# Designing a minibinder for a Zetaproteobacteria protein-tyrosine-phosphatase

Target phosphatase: MFMPTPIMMVCAGNICRSPFAEFYMRKALAEKGIEGEVFSRGLLLMPGKRVPEKGLKVALEFGVDMSTHMSQALLAPDMDRAALVLVMEPDQRQHLMKKRPEHLGKVMLLSQPCGGKVVDDPMGRSEETFRRVYGEIATCVDAWVKRF

Starting binder: RRKSEEAVVRDFLELLRMLAANGLNLSEEAIRRYLREKVGVKNVELGYSYVRSYIELIKRFGMPPKIARSMIKFIFESYRKELFP

The two are predicted to dock like this:
Amino acid sequence: MFMPTPIMMVCAGNICRSPFAEFYMRKALAEKGIEGEVFSRGLLLMPGKRVPEKGLKVALEFGVDMSTHMSQALLAPDMDRAALVLVMEPDQRQHLMKKRPEHLGKVMLLSQPCGGKVVDDPMGRSEETFRRVYGEIATCVDAWVKRF
Amino acid sequence: RRKSEEAVVRDFLELLRMLAANGLNLSEEAIRRYLREKVGVKNVELGYSYVRSYIELIKRFGMPPKIARSMIKFIFESYRKELFP
């Protein structure tokens, strides 16, 4: 079984979406006995932020505890270290195409195996929005793990 | 007149197979020429980044060439339109 590892999850802030994708994939890999590293970063310079309480609460419904997460900005060594980079929105892939074109051949939408839909930013939105978005991320992560 | 999608994918995958058969030692110039002239991509730099990632998956991350090719095929097919802006 050959997983591209490490896998880097990327969203804008590394506060709501990419941390959930990271922790959920780590859980899914462990459940299948698959060894691999997953980490996450943000395209914005917003370091040191915790996942908001709504996100922490909703994530527990998926069996995911993100209480230890602190946001980190994506830096050039992160792109080099990752074997696969998964972004939430087409604009984020386009951002990386412009800034780091040499790595674009390992950058895909998280949702690509699920039809390529945008994963909306739940920041500042309702618990129901967090639940919908985290459900979408979980489905997409499960589809990735299945390909491994 | 444009090649079919199937022909574009086929020719790109053949490049990856040739590269593996040559121990990943085709020159950058040869790869770019193949992408431009045989595969027919417009965005050669993006096409080359896919080939670079294929090489990286094999050499640096230890992935078997067949599995690396399958992964890169998925990226290529998913974002084919970006190669032909």

Nothing here rests on measurement; all structures and effects are predicted.

## 1. Positions 60 and 79

The binder's swaps are arginine 60 to serine and tyrosine 79 to histidine. Arg60 hydrogen-bonds to the target's Asp80 backbone, while Tyr79 packs against target Arg93 and Met108 and hydrogen-bonds to Gln112 and the Leu109 backbone. The modeled pair appears to impair binding severely. No reliable pose emerges, perhaps because the shorter side chains cannot reach those partners.

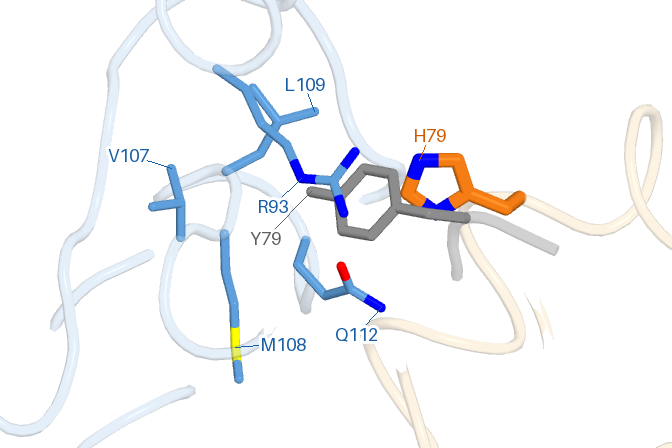
Tyrosine 79 to histidine near target Arg93, Met108, Leu109 and Gln112, with the old side chain gray, the new orange and target residues blue. Here and below, any dashes link polar atoms that lie close in one sampled model; the discussion ignores those that don't recur across predictions.

## 2. Positions 53 and 82

The swaps are serine 53 to glutamine and glutamate 82 to lysine. Ser53 hydrogen-bonds to the target backbone at Gly105 and Lys106, and Glu82 forms a salt bridge with target Arg93. For this mutant, predicted binding weakens sharply. Its placement is uncertain, but glutamine may crowd the backbone and lysine may repel Arg93.

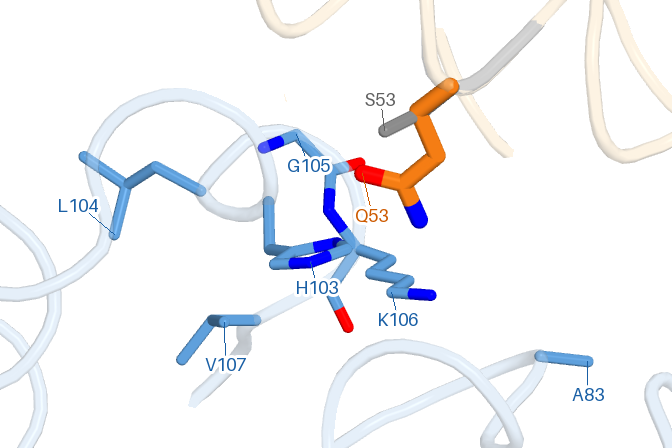
Serine 53 to glutamine, laid onto the earlier pose, near target Gly105 and Lys106.

## 3. Positions 64 and 75

Here the swaps are proline 64 to tyrosine and isoleucine 75 to asparagine. Pro64 touches target Phe2, and Ile75 rests on target Gly105 and Met108. Introducing them greatly lowers predicted affinity. The model cannot settle on a pose; burying polar asparagine or losing proline's rigidity could be responsible.

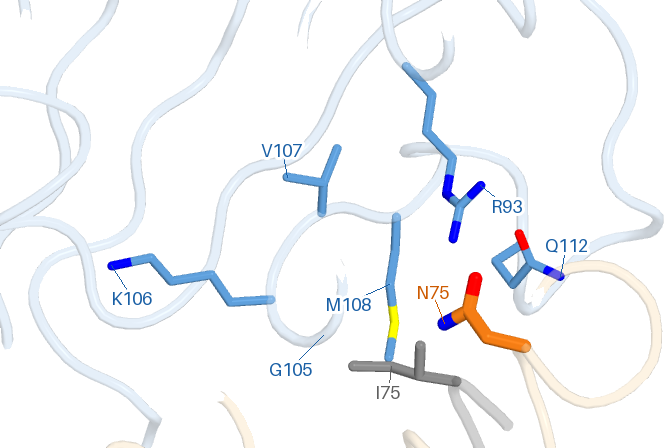
Isoleucine 75 to asparagine near target Gly105 and Met108.

## 4. Positions 26 and 74

This mutant combines leucine 26 to isoleucine and phenylalanine 74 to tryptophan. Leu26 has no lasting target contact, whereas Phe74 lies against target Met108, Gln112, Pro113, Trp144 and Arg147. As modeled, the pair enhances binding, and this becomes the best design so far. Trp74 keeps the same partners, Ile26 stays off the interface, and binder Leu46 gains target Met97. The larger ring may fill its site better, though neither swap is tested alone.

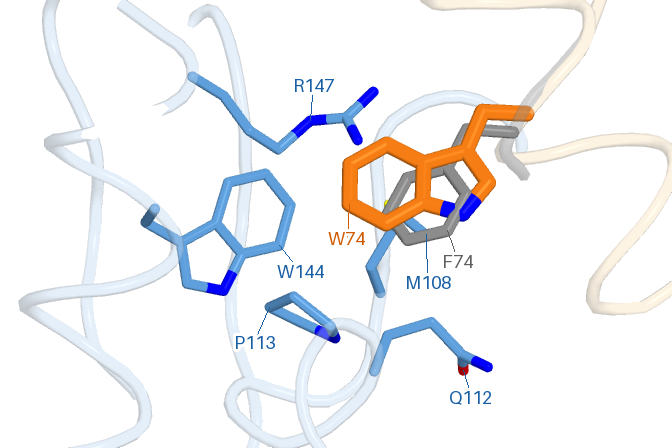
Phenylalanine 74 to tryptophan among target Met108, Gln112, Pro113, Trp144 and Arg147.

## 5. Positions 60 and 63

The swaps are arginine 60 to asparagine and methionine 63 to leucine. Arg60 bonds to the target's Asp80 backbone, and Met63 touches target Pro4. This mutant's computed binding strength drops. Leu63 keeps Pro4, but Asn60 has no steady partner, and binder Ser49 loses its bond to target Gly105. New packing by binder Leu57 and Phe61 around target residues 81 to 83 apparently fails to compensate.

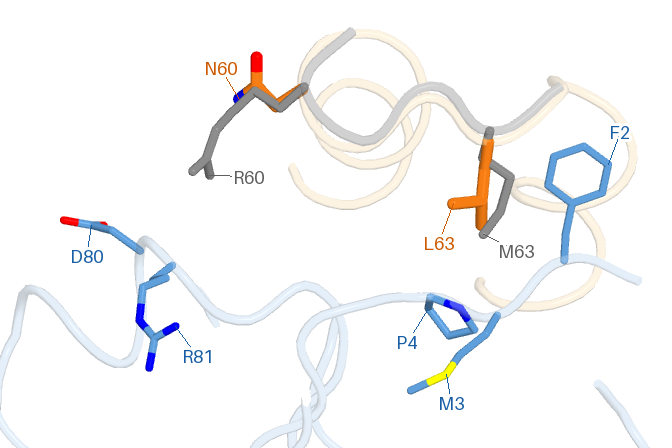
Arginine 60 to asparagine and methionine 63 to leucine near target Asp80 and Pro4.

## 6. Positions 52 and 82

This mutant carries arginine 52 to methionine and glutamate 82 to leucine. Arg52 leans on target Glu102, and Glu82 pairs with target Arg93. Introducing these swaps cuts expected affinity steeply. No dependable pose results, plausibly because both remove a charge that complements the target.

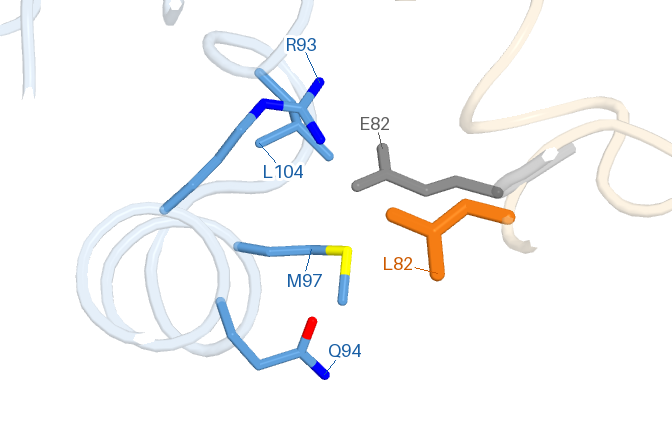
Glutamate 82 to leucine near target Arg93, Gln94 and Met97.

## 7. Positions 60 and 79

The swaps are arginine 60 to tyrosine and tyrosine 79 to glutamine. The original residues hydrogen-bond to target Asp80 and to target Leu109 and Gln112, respectively. In the model, binding suffers badly. The pose is unresolved, but glutamine probably cannot reproduce tyrosine's combined reach and flat packing surface.

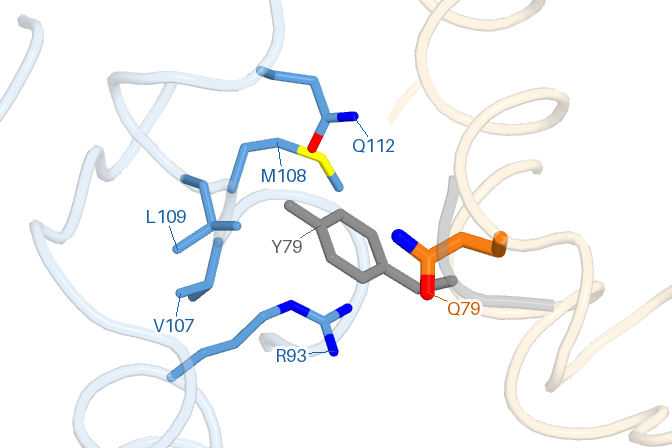
Tyrosine 79 to glutamine near target Arg93, Met108, Leu109 and Gln112.

## 8. Positions 50 and 79

Here the swaps are tyrosine 50 to leucine and tyrosine 79 to histidine. Both tyrosines touch target Arg93, Tyr50 through a hydrogen bond. For this mutant, predicted binding is much weaker. Leu50 only packs on target Gly105, and His79 lies against target Arg93 and Leu104 without tyrosine's hydrogen bonds. Binder Glu82 also loses its salt bridge, suggesting that the network around Arg93 depends on one or both tyrosines.

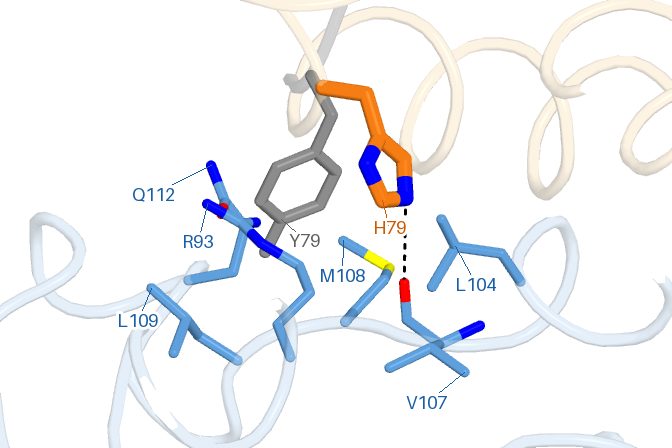
Tyrosine 79 to histidine near target Arg93, Leu104 and Met108.

## 9. Positions 56 and 74

The swaps are glutamate 56 to tryptophan and tryptophan 74 to tyrosine. Glu56 forms a salt bridge with target Lys106, and Trp74 occupies the site around target Met108. Introducing them lowers computed affinity substantially. Trp56 rests on target Asp80 instead, and Tyr74 loses target Gln112 and Pro113. The missing charge pair and reduced packing could both contribute.

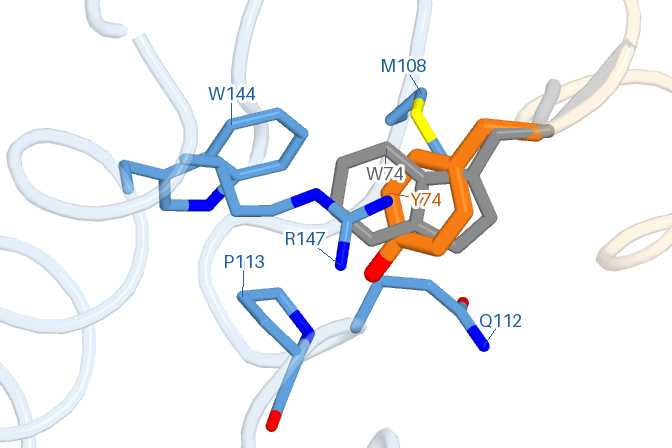
Tryptophan 74 to tyrosine among target Met108, Gln112, Pro113, Trp144 and Arg147.

## 10. Positions 50 and 79

This mutant pairs tyrosine 50 to leucine with tyrosine 79 to aspartate, replacing both rings that meet target Arg93. The modeled swaps appear to impair binding heavily. No trustworthy pose is found. Aspartate could attract Arg93, but is probably too short and polar to replace the ring against target Met108.

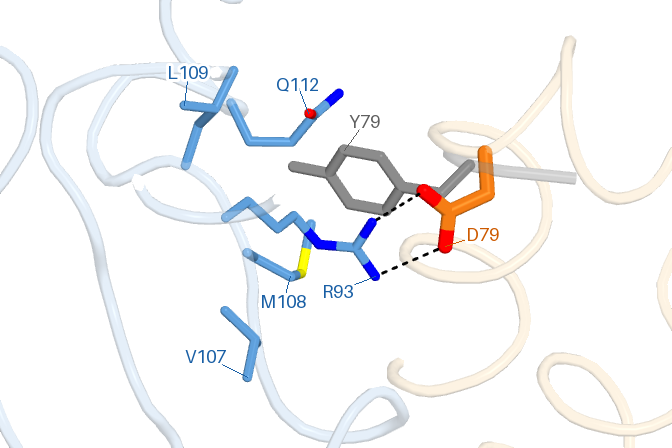
Tyrosine 79 to aspartate near target Arg93, Met108 and Gln112.

## 11. Positions 75 and 83

The swaps are isoleucine 75 to leucine and leucine 83 to asparagine. Ile75 now touches target Gly105, Lys106 and Met108, while Leu83 has no stable target partner. This mutant's predicted binding strength declines. Leu75 keeps only Met108, Asn83 still lacks a partner, and binder Ser53 loses its bond to the Lys106 backbone. Side-chain shape may matter at 75 as well as hydrophobicity.

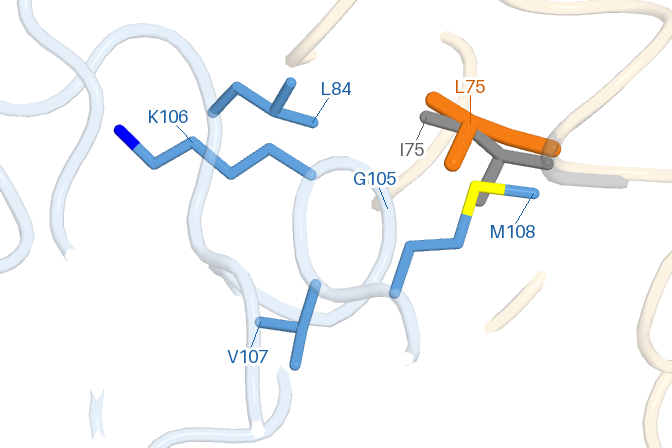
Isoleucine 75 to leucine near target Gly105, Lys106 and Met108.

## 12. Positions 52 and 56

Here the swaps are arginine 52 to leucine and glutamate 56 to arginine. The old residues meet target Glu102 and Lys106, respectively. Introducing the pair reduces expected affinity. Leu52 only grazes Glu102. Arg56 hydrogen-bonds to target His103 and the Asp80 backbone, but puts a positive charge beside Lys106, which may outweigh those gains.

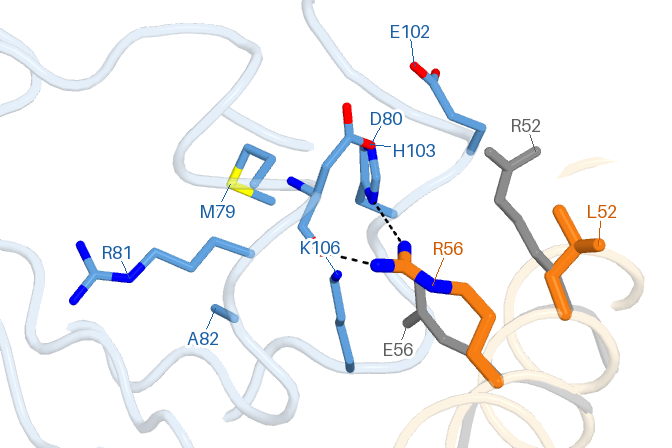
Arginine 52 to leucine and glutamate 56 to arginine near target Asp80, Glu102, His103 and Lys106.

## 13. Positions 52 and 67

The swaps are arginine 52 to lysine and isoleucine 67 to phenylalanine. Arg52 touches target Glu102, and Ile67 touches target Phe2. As modeled, binding is greatly impaired. Phe67 adds target Pro4, and binder Phe61 gains target Arg81 and Ala82. However, Lys52 loses Glu102, and binder Ser49 loses both Glu102 and Gly105. Positive charge alone may not suffice at 52, or the bulkier Phe67 may shift the binder.

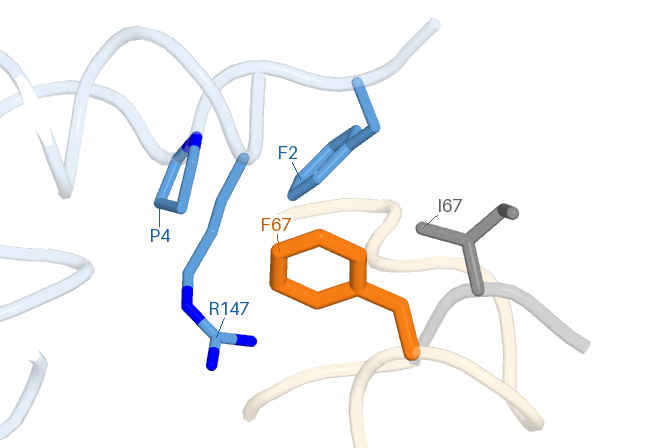
Isoleucine 67 to phenylalanine near target Phe2 and Pro4.

## 14. Positions 74 and 79

This mutant combines tryptophan 74 to phenylalanine and tyrosine 79 to tryptophan. Both old rings touch target Met108, and Tyr79 bonds to target Leu109 and Gln112. Computed binding strength falls sharply. Phe74 keeps the same partners. Trp79 spreads onto target Val87 and Pro90 and bonds to the Val107 backbone, but loses tyrosine's hydrogen bonds, suggesting that broader packing does not replace them.

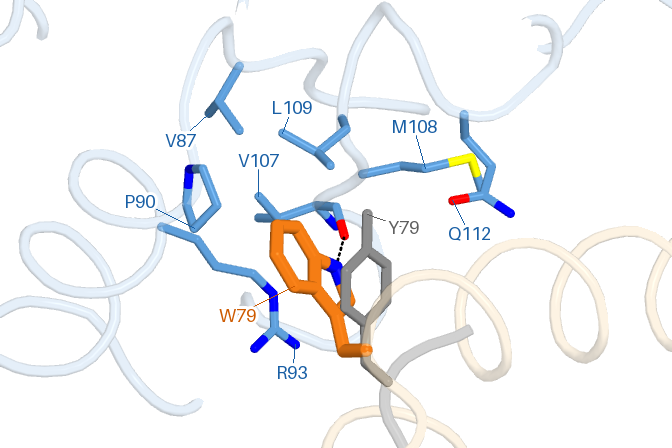
Tyrosine 79 to tryptophan near target Val87, Pro90, Arg93, Val107 and Leu109.

## 15. Positions 46 and 61

The swaps are leucine 46 to lysine and phenylalanine 61 to histidine. Leu46 sits against target Met97 and Leu104, and Phe61 against target Ala83. Introducing them greatly lowers predicted affinity. The binder's placement is uncertain, possibly because both swaps put polar groups against nonpolar surface.

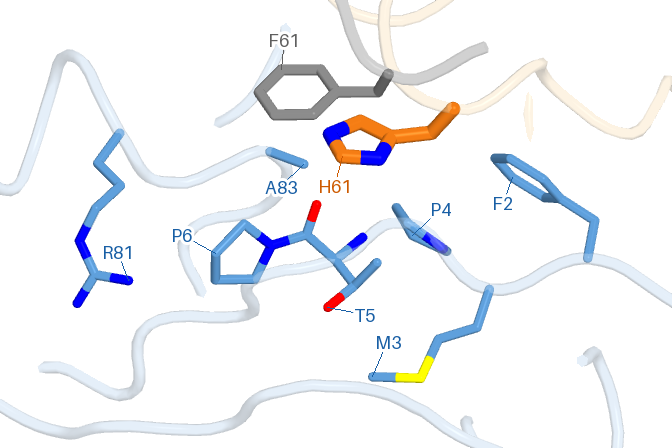
Phenylalanine 61 to histidine near target Pro6, Arg81 and Ala83.

## 16. Positions 37 and 67

The swaps are glutamate 37 to aspartate and isoleucine 67 to proline. Glu37 has no lasting target contact, and Ile67 touches target Phe2. The modeled pair appears to enhance binding greatly, making this the best design so far. Asp37 stays off the interface, Pro67 keeps Phe2, and binder Phe61 gains target Arg81 and Ala82. Those gains also occur in mutants 5 and 13, so contacts alone do not explain the result. Proline might stiffen the start of the fourth helix, but neither swap is isolated.

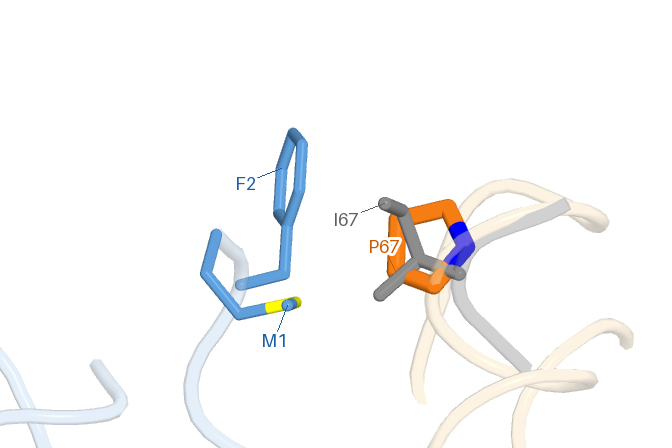
Isoleucine 67 to proline near target Met1 and Phe2.

## What the target wants

Mutant 16 is the best overall, with a confident pose and much stronger predicted binding than the start. It carries Ile26, Asp37, Pro67 and Trp74.

Final binder: RRKSEEAVVRDFLELLRMLAANGLNISEEAIRRYLRDKVGVKNVELGYSYVRSYIELIKRFGMPPKPARSMIKWIFESYRKELFP

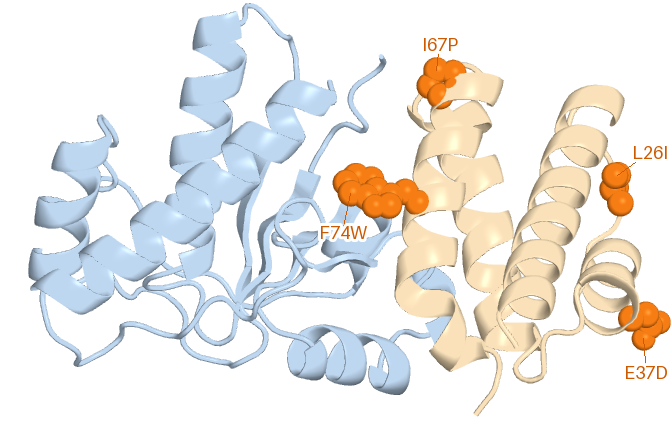
The final complex, with the target pale blue, the binder pale orange and side chains that differ from the start as orange spheres.

The binder's third and fourth helices and their connecting loop carry the interface. Because swaps come in pairs, preferences at single positions remain inferences.

The predictions favor binder Trp74 and Ile75 around target Met108, with tyrosines at 50 and 79 beside target Arg93. They favor binder glutamates at 56 and 82 facing target Lys106 and Arg93, and arginines at 52 and 60 reaching target Glu102 and Asp80. Small binder serines at 49 and 53 suit the target backbone at Gly105 and Lys106. At the edges, nonpolar binder residues fit: Leu46 against target Met97 and Leu104, Phe61 against target Ala83, and Met63, Pro64 and Pro67 against target Phe2.

The predictions disfavor replacing Tyr79, removing or reversing the salt-bridge charges, and putting polar groups on nonpolar patches. Added bulk that gains packing at the cost of existing hydrogen bonds or salt bridges also fares poorly.